User: The target is the general stress protein 17M-like domain-containing protein from Planococcaceae.

Target sequence: MENRYYRTFDNEQDLQTEMDRLRAEGYTDEDMYLMSKRDDRMSIYRGHNEHEGHEKEGLWEKFKEFVTGDDTDEHFNRMSFEESERKQYYDDVNNGKHLLYADREFGRRPY

Starting antibody Fv, numbered sequentially along each chain: VH: QVQLQQPGAELVKPGASVKLSCKASGYTFTKHLMHWVKQRPGRGLEWIGRIYPKYDIIAYNEKFKSKATLQVDKPSSTAYMQLSSLTSEDSAVYYCARAEGSYGISLAYWGQGTTLTVSS VL: QAVVTQESALTTSPGETVTLTCRSSTGAVADGHYANWVQEKPDHLFTGLIGGTSYRFPGVPARFSGSLIGDKAALTITGGQTEDEAIYFCALFYGKDIVFGGGTKLTVL

The predicted pose of the binder on its target:
């Protein structure tokens, strides 16, 4: 079984639906990262695990800023992509799409 | 308060089928994975499978794929496991166990178990 | 099939710290195995303690903690109490399947 997932989305609701499917596959919210360009700034956000009864409804309420600016490229380059796809995913985010990245080990690997 | 209610015992004959129930209360049934676990004396615990009620997403332990069928009834907040072609090897205690929050692979809340006896 | 191995039995005393371990036959236990710890008390009373290596479930006493130590998952009971006498199972995730260890009988004398 793969330990990672990546896909870009135009639509925040479709992204949230995919997060639910990833949870069914055993990913925790802390395994999930969102890369997005907001206010002309590329940032990566990390999901945070919710206790029962404290669930948030909005996409951005489920994530906390992880890295921004120049640090974003460094962390993106550590993500486990098929190398032939990496540039296209970056370009998609730079053009306004949202990248959902899930990896069971990414946030815990040595730099 | 999360509660998982299971019948205490079932007595069935070899070759029959049985449908074990797990009635959930105290939470939103569709938002949490439900796991099923088998316990036999001296054999420890075996994971049978899991079901995500929102989308009916099921994963089975390969050992149980032809033995167990997982289902849910959303209106009654009840998970079911059907066991087919029963033999004495199926005599065991069967538990449902619910995941916690964002930890889909977790066994946080347990039912009291159903003791299944397969006997002539 | 992965085999998950635990100590068969451990003995401790009230107030002492004890660590139970959980080994995978496939190699080092990592966070992607989402190690779970479950307590069984008499008459099939099961209580989840820890998931995702170190996440303590609501209502679980703070003396229980989970971690990775070397190549193993570990459950540490800091300042153990007589009511902690139980069988403790670990479970590891292998991409689809969950595999339980054989359980550790903890005796508190």
């Amino acid at each position: 079984m793969e330990n990672r997932y990546y896909r870009t989305f135009d639509n925040e609701q479709d992204l949230q639906t995919e997060m639910d499917r990833l949870r069914a596959e055993g990913y925790t919210d802390e395994d999930m990262y969102l890369m997005s360009k907001r206010d002309d700034r590329m940032s990566i956000y990390r999901g945070h695990n919710e206790h029962e009864g404290h669930e948030k409804e909005g996409l951005w309420e489920k994530f906390k800023e992880f890295v921004t600016g120049d640090d974003t490229d460094e962390h993106f380059n550590r993500m486990s992509f098929e190398e032939s796809e990496r540039k296209q995913y970056y370009d998609d985010v730079n053009n306004g799409k949202h990248l959902l990245y899930a990896d069971r080990e990414f946030g815990r690997r040595p730099y | 308060q999360v509660q998982l209610q299971q019948p205490g015992a079932e007595l069935v004959k070899p070759g029959a089928s049985v449908k074990l129930s797990c009635k959930a209360s105290g939470y939103t049934f569709t938002k949490h994975l439900m796991h099923w676990v088998k316990q036999r004396p001296g054999r420890g615990l075996e994971w049978i499978g899991r079901i995500y009620p929102k989308y009916d997403i099921i994963a089975y332990n390969e050992k149980f794929k032809s033995k167990a069928t997982l289902q849910v009834d959303k209106p009654s907040s009840t998970a079911y496991m059907q066991l087919s072609s029963l033999t004495s090897e199926d005599s065991a205690v069967y538990y449902c166990a619910r995941a916690e929050g964002s930890y889909g692979i977790s066994l946080a809340y347990w039912g009291q178990g159903t003791t299944l006896t397969v006997s002539s | 099939q992965a085999v998950v191995t635990q100590e068969s039995a451990l003995t401790t005393s009230p107030g002492e710290t004890v660590t139970l371990t959980c080994r995978s036959s496939t190699g080092a236990v990592a966070d992607g195995h989402y190690a779970n710890w479950v307590q069984e008390k008499p008459d099939h009373l099961f209580t989840g303690l820890i998931g995702g290596t170190s996440y303590r479930f609501p209502g679980v006493p703070a003396r229980f903690s989970g971690s990775l130590i070397g190549d193993k998952a570990a459950l540490t009971i800091t300042g153990g109490q007589t009511e902690d006498e139980a069988i403790y199972f670990c479970a590891l995730f292998y991409g689809k399947d969950i595999v339980f260890g054989g359980g550790t009988k903890l005796t508190v004398l």

Expert: Every structure and effect described here comes from computational prediction, not measurement.

User: Does light-chain G32N gain or lose affinity compared with the starting design?

Expert: Neither; predicted affinity is about the same. In CDR-L1, glycine only grazes target E105, while asparagine hydrogen-bonds to it and rests against target R104. Hydrogen bonds to the backbone of target E50 and G26 disappear elsewhere, perhaps cancelling the gain. The starting design remains the reference.

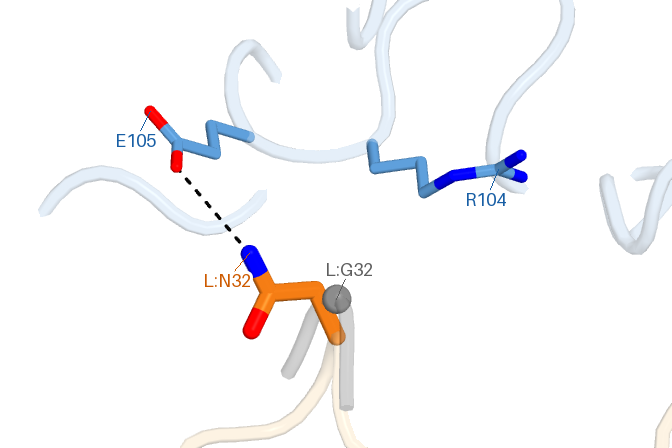
Light-chain G32N beside target R104 and E105, with the old side chain gray, the new one orange and target residues blue. Throughout, dashed lines are the polar contacts of just the one model drawn; the description keeps to bonds found in a majority of the models.

User: What do heavy-chain H32Y and E100N do together?

Expert: Decline, in predicted binding. The CDR-H1 tyrosine keeps histidine's contact with target E52 and adds a hydrogen bond to target E55, while the CDR-H3 asparagine removes a negative charge near E52. Both look helpful locally, but the bonds to the backbone of target E50 and G26 are lost again. This candidate cannot separate the two swaps.

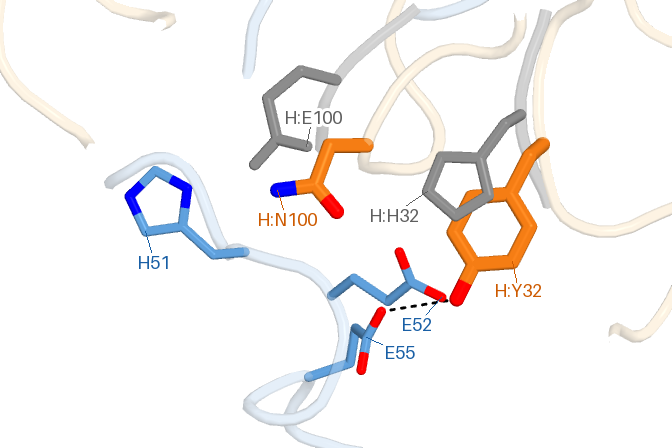
Heavy-chain H32Y and E100N with target H51, E52 and E55.

User: Is light-chain F93W a stronger binder than the reference?

Expert: No, it is predicted to be far weaker. The CDR-L3 phenylalanine lies against target R104, and with tryptophan the complex has no reliable placement. The larger ring may not fit there.

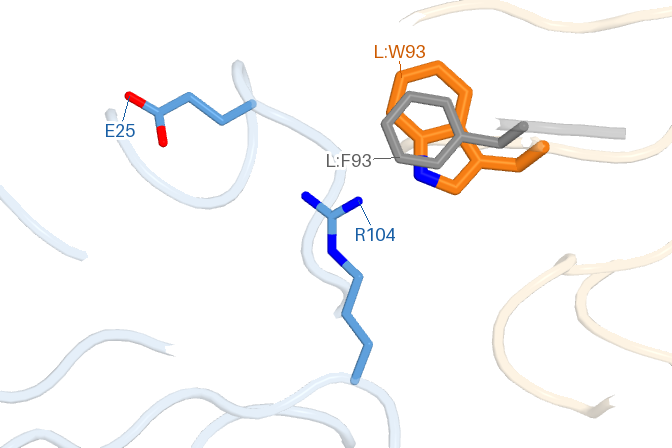
Light-chain F93W near target E25 and R104.

User: Does heavy-chain S102P gain or lose affinity?

Expert: It loses a great deal of predicted affinity. This CDR-H3 serine sits against target D29 and N49 and hydrogen-bonds to the backbone of target E50. Proline has neither a hydroxyl nor a backbone NH and restricts the loop, which could explain why no dependable pose emerges.

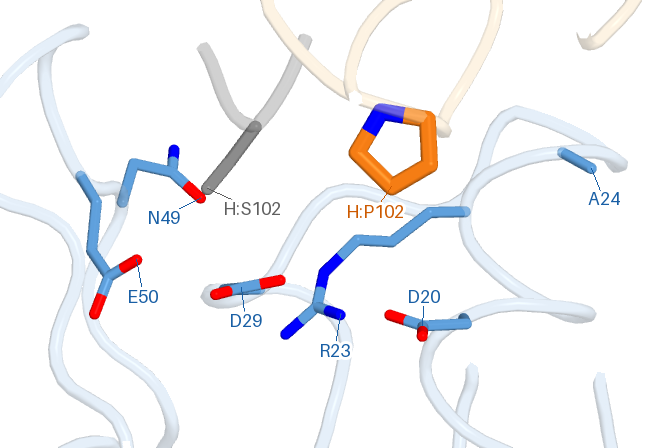
Heavy-chain S102P laid onto the reference pose, near target D29, N49 and E50.

User: How would you sum up light-chain Y55F?

Expert: A decline in modelled binding. The CDR-L2 ring still touches target H51, but without the hydroxyl its hydrogen bond to that residue goes. Heavy-chain S102 also loses its bonds to the backbone of target E50, so the cost may extend beyond the swapped site.

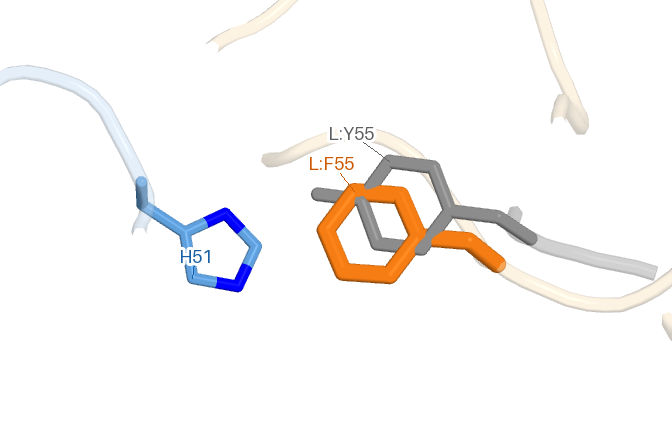
Light-chain Y55F beside target H51.

User: Does heavy-chain Y55D bind more strongly than the reference?

Expert: No, it is expected to bind far more weakly. This CDR-H2 tyrosine leans on target D20 and R21, and the aspartate candidate cannot be placed with confidence. Removing a broad ring while putting a negative charge beside target D20 is a plausible cause.

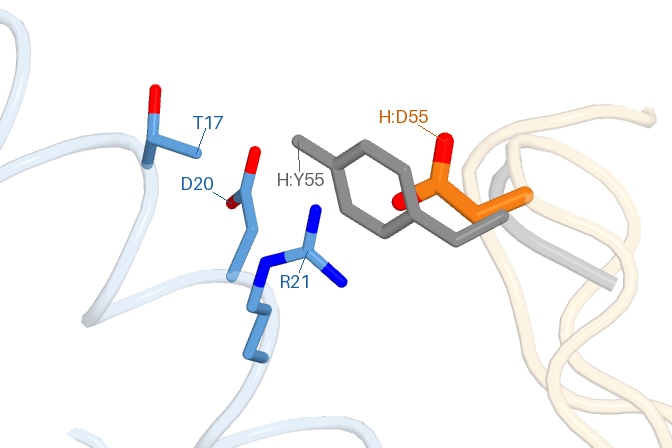
Heavy-chain Y55D laid onto the reference pose, with target T17, D20 and R21.

User: Is affinity gained or lost with heavy-chain I57V plus light-chain Y34F?

Expert: Predicted affinity falls sharply, and the pose becomes uncertain. In the reference, the CDR-H2 isoleucine touches target A24, while the CDR-L1 tyrosine contacts target T28 and R104 and hydrogen-bonds to target D31 and the G26 backbone. Losing that hydroxyl is a reasonable suspect, but the shorter valine could also contribute.

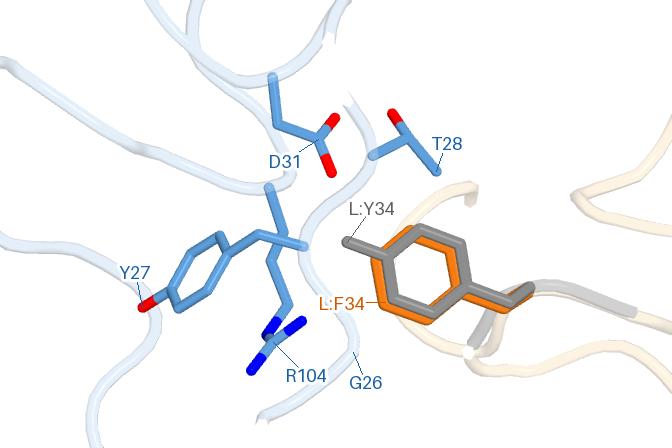
Light-chain Y34F laid onto the reference pose, with target G26, T28, D31 and R104.

User: Briefly, what is the consequence of heavy-chain R50F?

Expert: A large predicted decline. The CDR-H2 arginine only brushes target A24, yet phenylalanine leaves no trustworthy pose. The direct contacts do not explain a loss this big.

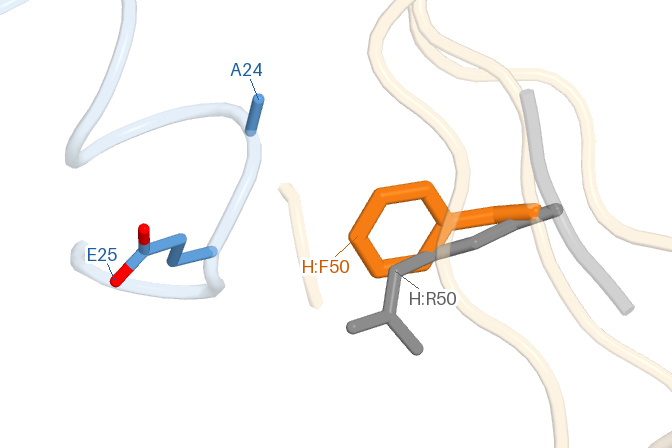
Heavy-chain R50F near target A24 and E25.

User: Is heavy-chain G104P a stronger binder?

Expert: Yes, it is predicted to be stronger. Glycine at this CDR-H3 position scarcely reaches target R23, whereas the proline ring nestles against target R23, G26, Y27 and T28. It probably fills unused space and may steady the loop as well. This candidate becomes the reference.

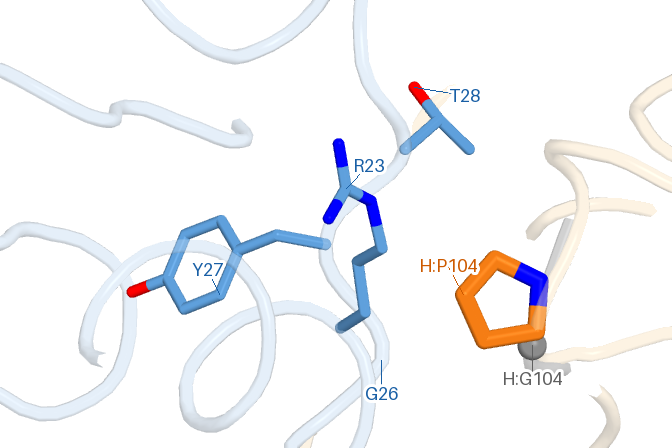
Heavy-chain G104P with target R23, G26, Y27 and T28.

User: Does adding heavy-chain Y103H gain or lose affinity?

Expert: It gains predicted affinity. Tyrosine touches and hydrogen-bonds to target N49, while the smaller histidine settles against target T28. Neighbouring heavy-chain S102 now bonds to target N49 and the D29 backbone, giving up a bond to the E50 backbone. Light-chain Y55 trades its hydrogen bond to target H51 for contact with N49. The benefit may come from this rearrangement around CDR-H3, and the swap is kept.

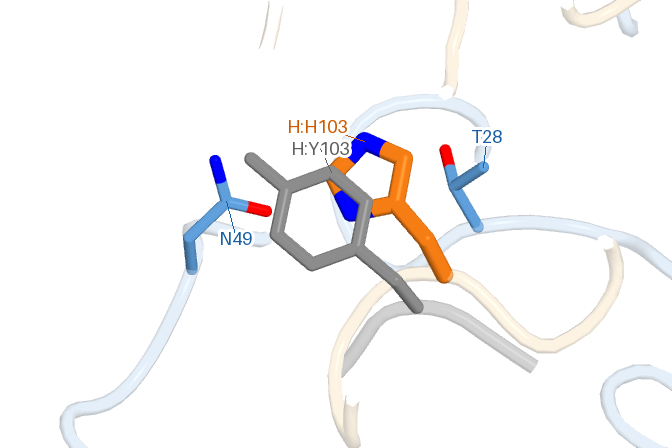
Heavy-chain Y103H beside target T28 and N49.

User: What is the short verdict on heavy-chain Y52N?

Expert: A steep decline in computed binding. The CDR-H2 tyrosine covers A24 on a target helix, and with asparagine no convincing arrangement appears. A short polar side chain is probably a poor cover for alanine's methyl group.

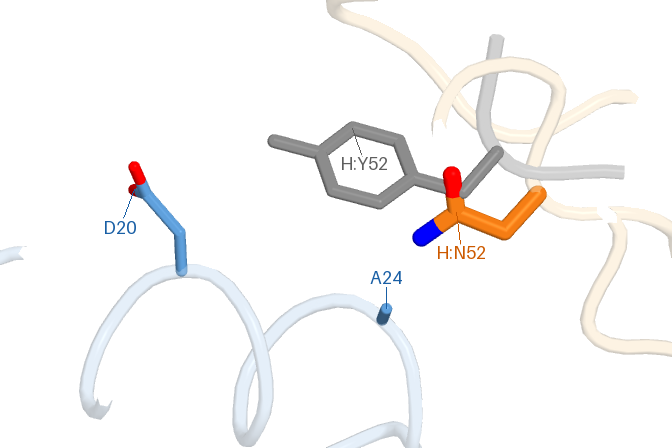
Heavy-chain Y52N near target D20 and A24.

User: Is heavy-chain S102E stronger than the reference?

Expert: No, its predicted binding is far weaker. Glutamate keeps the backbone bond to target D29 and the contact with target N49, but loses serine's hydrogen bond to N49. Heavy-chain K31 gains contact with target E55, while light-chain interactions with target T28, N49 and R108 drop away. Together with the proline result, this suggests the site suits a small hydrogen-bond donor.

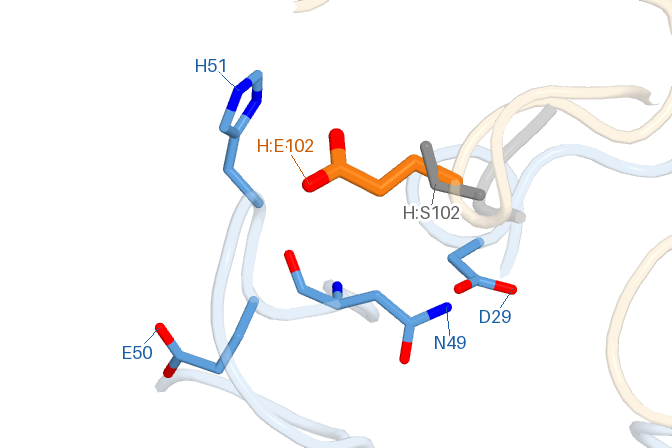
Heavy-chain S102E with target D29, N49, E50 and H51.

User: Do light-chain S54D and F93E together gain or lose affinity?

Expert: They lose much of the predicted affinity. Position 54 in CDR-L2 makes no lasting target contact either way. At 93, glutamate replaces ring packing on target R104 with a salt bridge. Heavy-chain R50 gains a bond to the target E25 backbone, but light-chain Y34 loses its bond to R104, and heavy-chain S102 its backbone bond to target D29. Charge pairing may be no substitute for phenylalanine's fit, though neither swap is isolated.

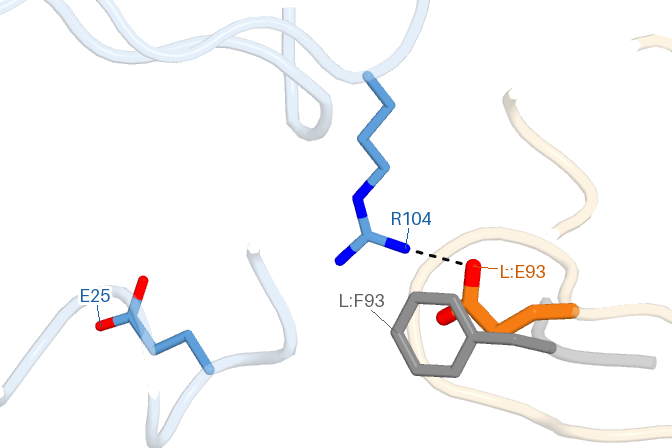
Light-chain F93E near target E25 and R104.

User: In brief, what does light-chain Y55N do to binding?

Expert: A large decline is predicted. Tyrosine rests on target N49, whereas asparagine meets target H51 in a shifted pose. Light-chain F93 picks up target G26, but heavy-chain S102 loses its bonds to target D29 and N49, and heavy-chain H32 leaves target E52. Since phenylalanine also fares worse here, both ring and hydroxyl seem useful.

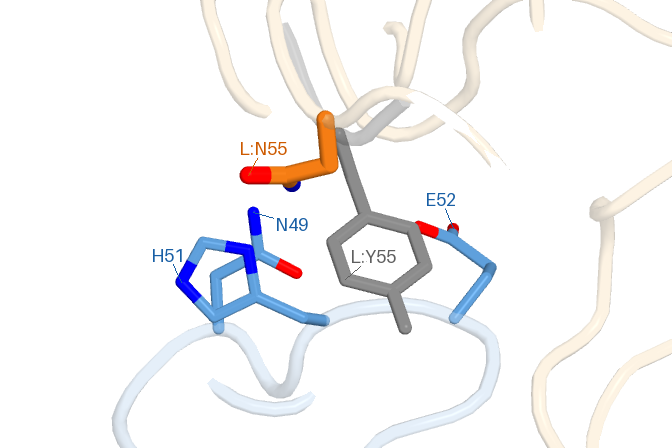
Light-chain Y55N with target N49, H51 and E52, the old binder laid onto the new pose.

User: Is light-chain G95D a stronger binder?

Expert: No, it is predicted to be roughly equivalent. The CDR-L3 glycine skims target M1, and aspartate skims target E2. The position appears too peripheral for this swap to matter, and the reference keeps glycine.

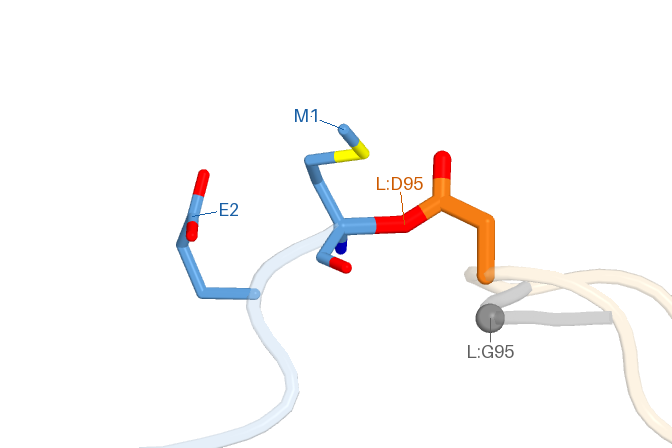
Light-chain G95D near target M1 and E2.

User: Does light-chain A30T with D31Y gain or lose affinity?

Expert: The pair gains predicted affinity. In CDR-L1, alanine hardly reaches target E105, while threonine hydrogen-bonds to it. Tyrosine gives up aspartate's salt bridge with target R108 but stays against that arginine, whose flat charged group can suit an aromatic ring. Neither swap can take the credit alone, and both enter the reference.

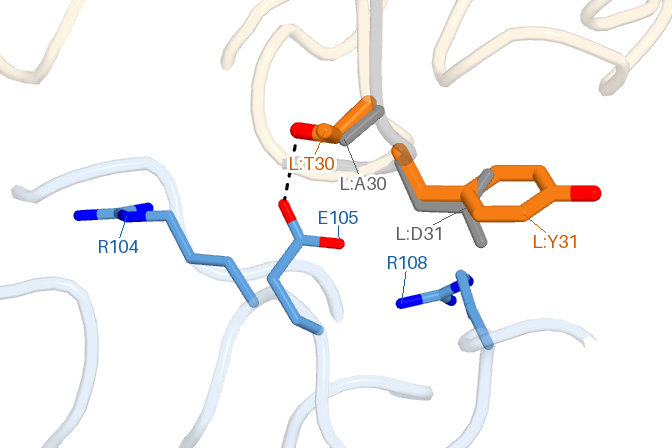
Light-chain A30T and D31Y with target R104, E105 and R108.

User: What does heavy-chain E100N do as a single swap?

Expert: Improvement, in predicted binding. Glutamate sits near the like charge of target E52, while asparagine makes no steady target contact, so relief of repulsion is the likely reason. Heavy-chain K31 gains a salt bridge with target E57, and heavy-chain S102 gains packing and a hydrogen bond with target D29 while losing its bond to N49. Heavy-chain H32 loses contact with E52.

The swap is kept. Its earlier decline alongside heavy-chain H32Y could reflect that partner or the different reference at that point.

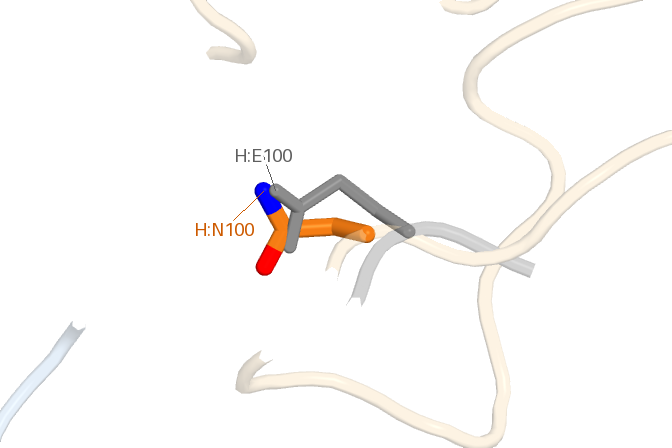
Heavy-chain E100N, with no target residue close enough to be drawn.

User: Which design is best overall, and what does this target want from a binder?

Expert: The best carries heavy-chain E100N, Y103H and G104P with light-chain A30T and D31Y, and is predicted to bind far better than the start.

Its sequence is: VH: QVQLQQPGAELVKPGASVKLSCKASGYTFTKHLMHWVKQRPGRGLEWIGRIYPKYDIIAYNEKFKSKATLQVDKPSSTAYMQLSSLTSEDSAVYYCARANGSHPISLAYWGQGTTLTVSS VL: QAVVTQESALTTSPGETVTLTCRSSTGAVTYGHYANWVQEKPDHLFTGLIGGTSYRFPGVPARFSGSLIGDKAALTITGGQTEDEAIYFCALFYGKDIVFGGGTKLTVL

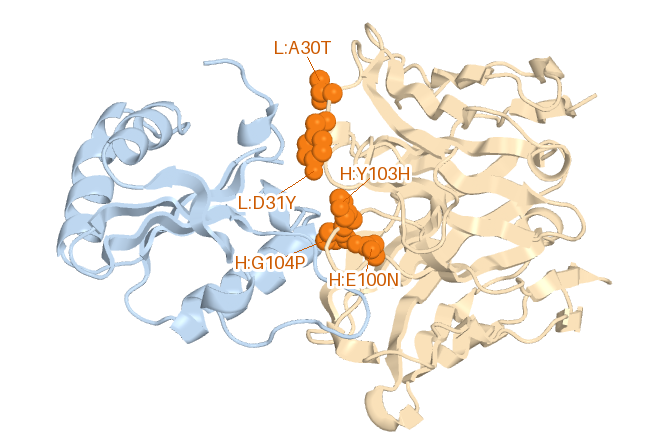
The whole final complex, with the target pale blue, the binder pale orange and side chains that differ from the start as orange spheres.

The predictions favor a closely fitted CDR-H3: small, polar S102 against target D29, N49 and E50, histidine at 103 beside target T28 and N49, and proline at 104 against target R23, G26 and Y27. Near the target's acidic loop they favor a neutral heavy-chain position 100, with heavy-chain R98 and K31 pairing with target E52 and E57. On the helix bearing target D20 and A24, they favor the rings of heavy-chain Y52 and Y55, accompanied by K54 and I57.

In the light chain, they favor Y34 bonding to target D31 and R104, F93 against target R104, Y55 against target N49, and the T30 and Y31 pair facing target E105 and R108.

They disfavor replacing the interface tyrosines with short polar residues, adding acids at heavy-chain 55 or 102, placing proline at heavy-chain 102, enlarging light-chain F93, and exchanging heavy-chain R50 for phenylalanine.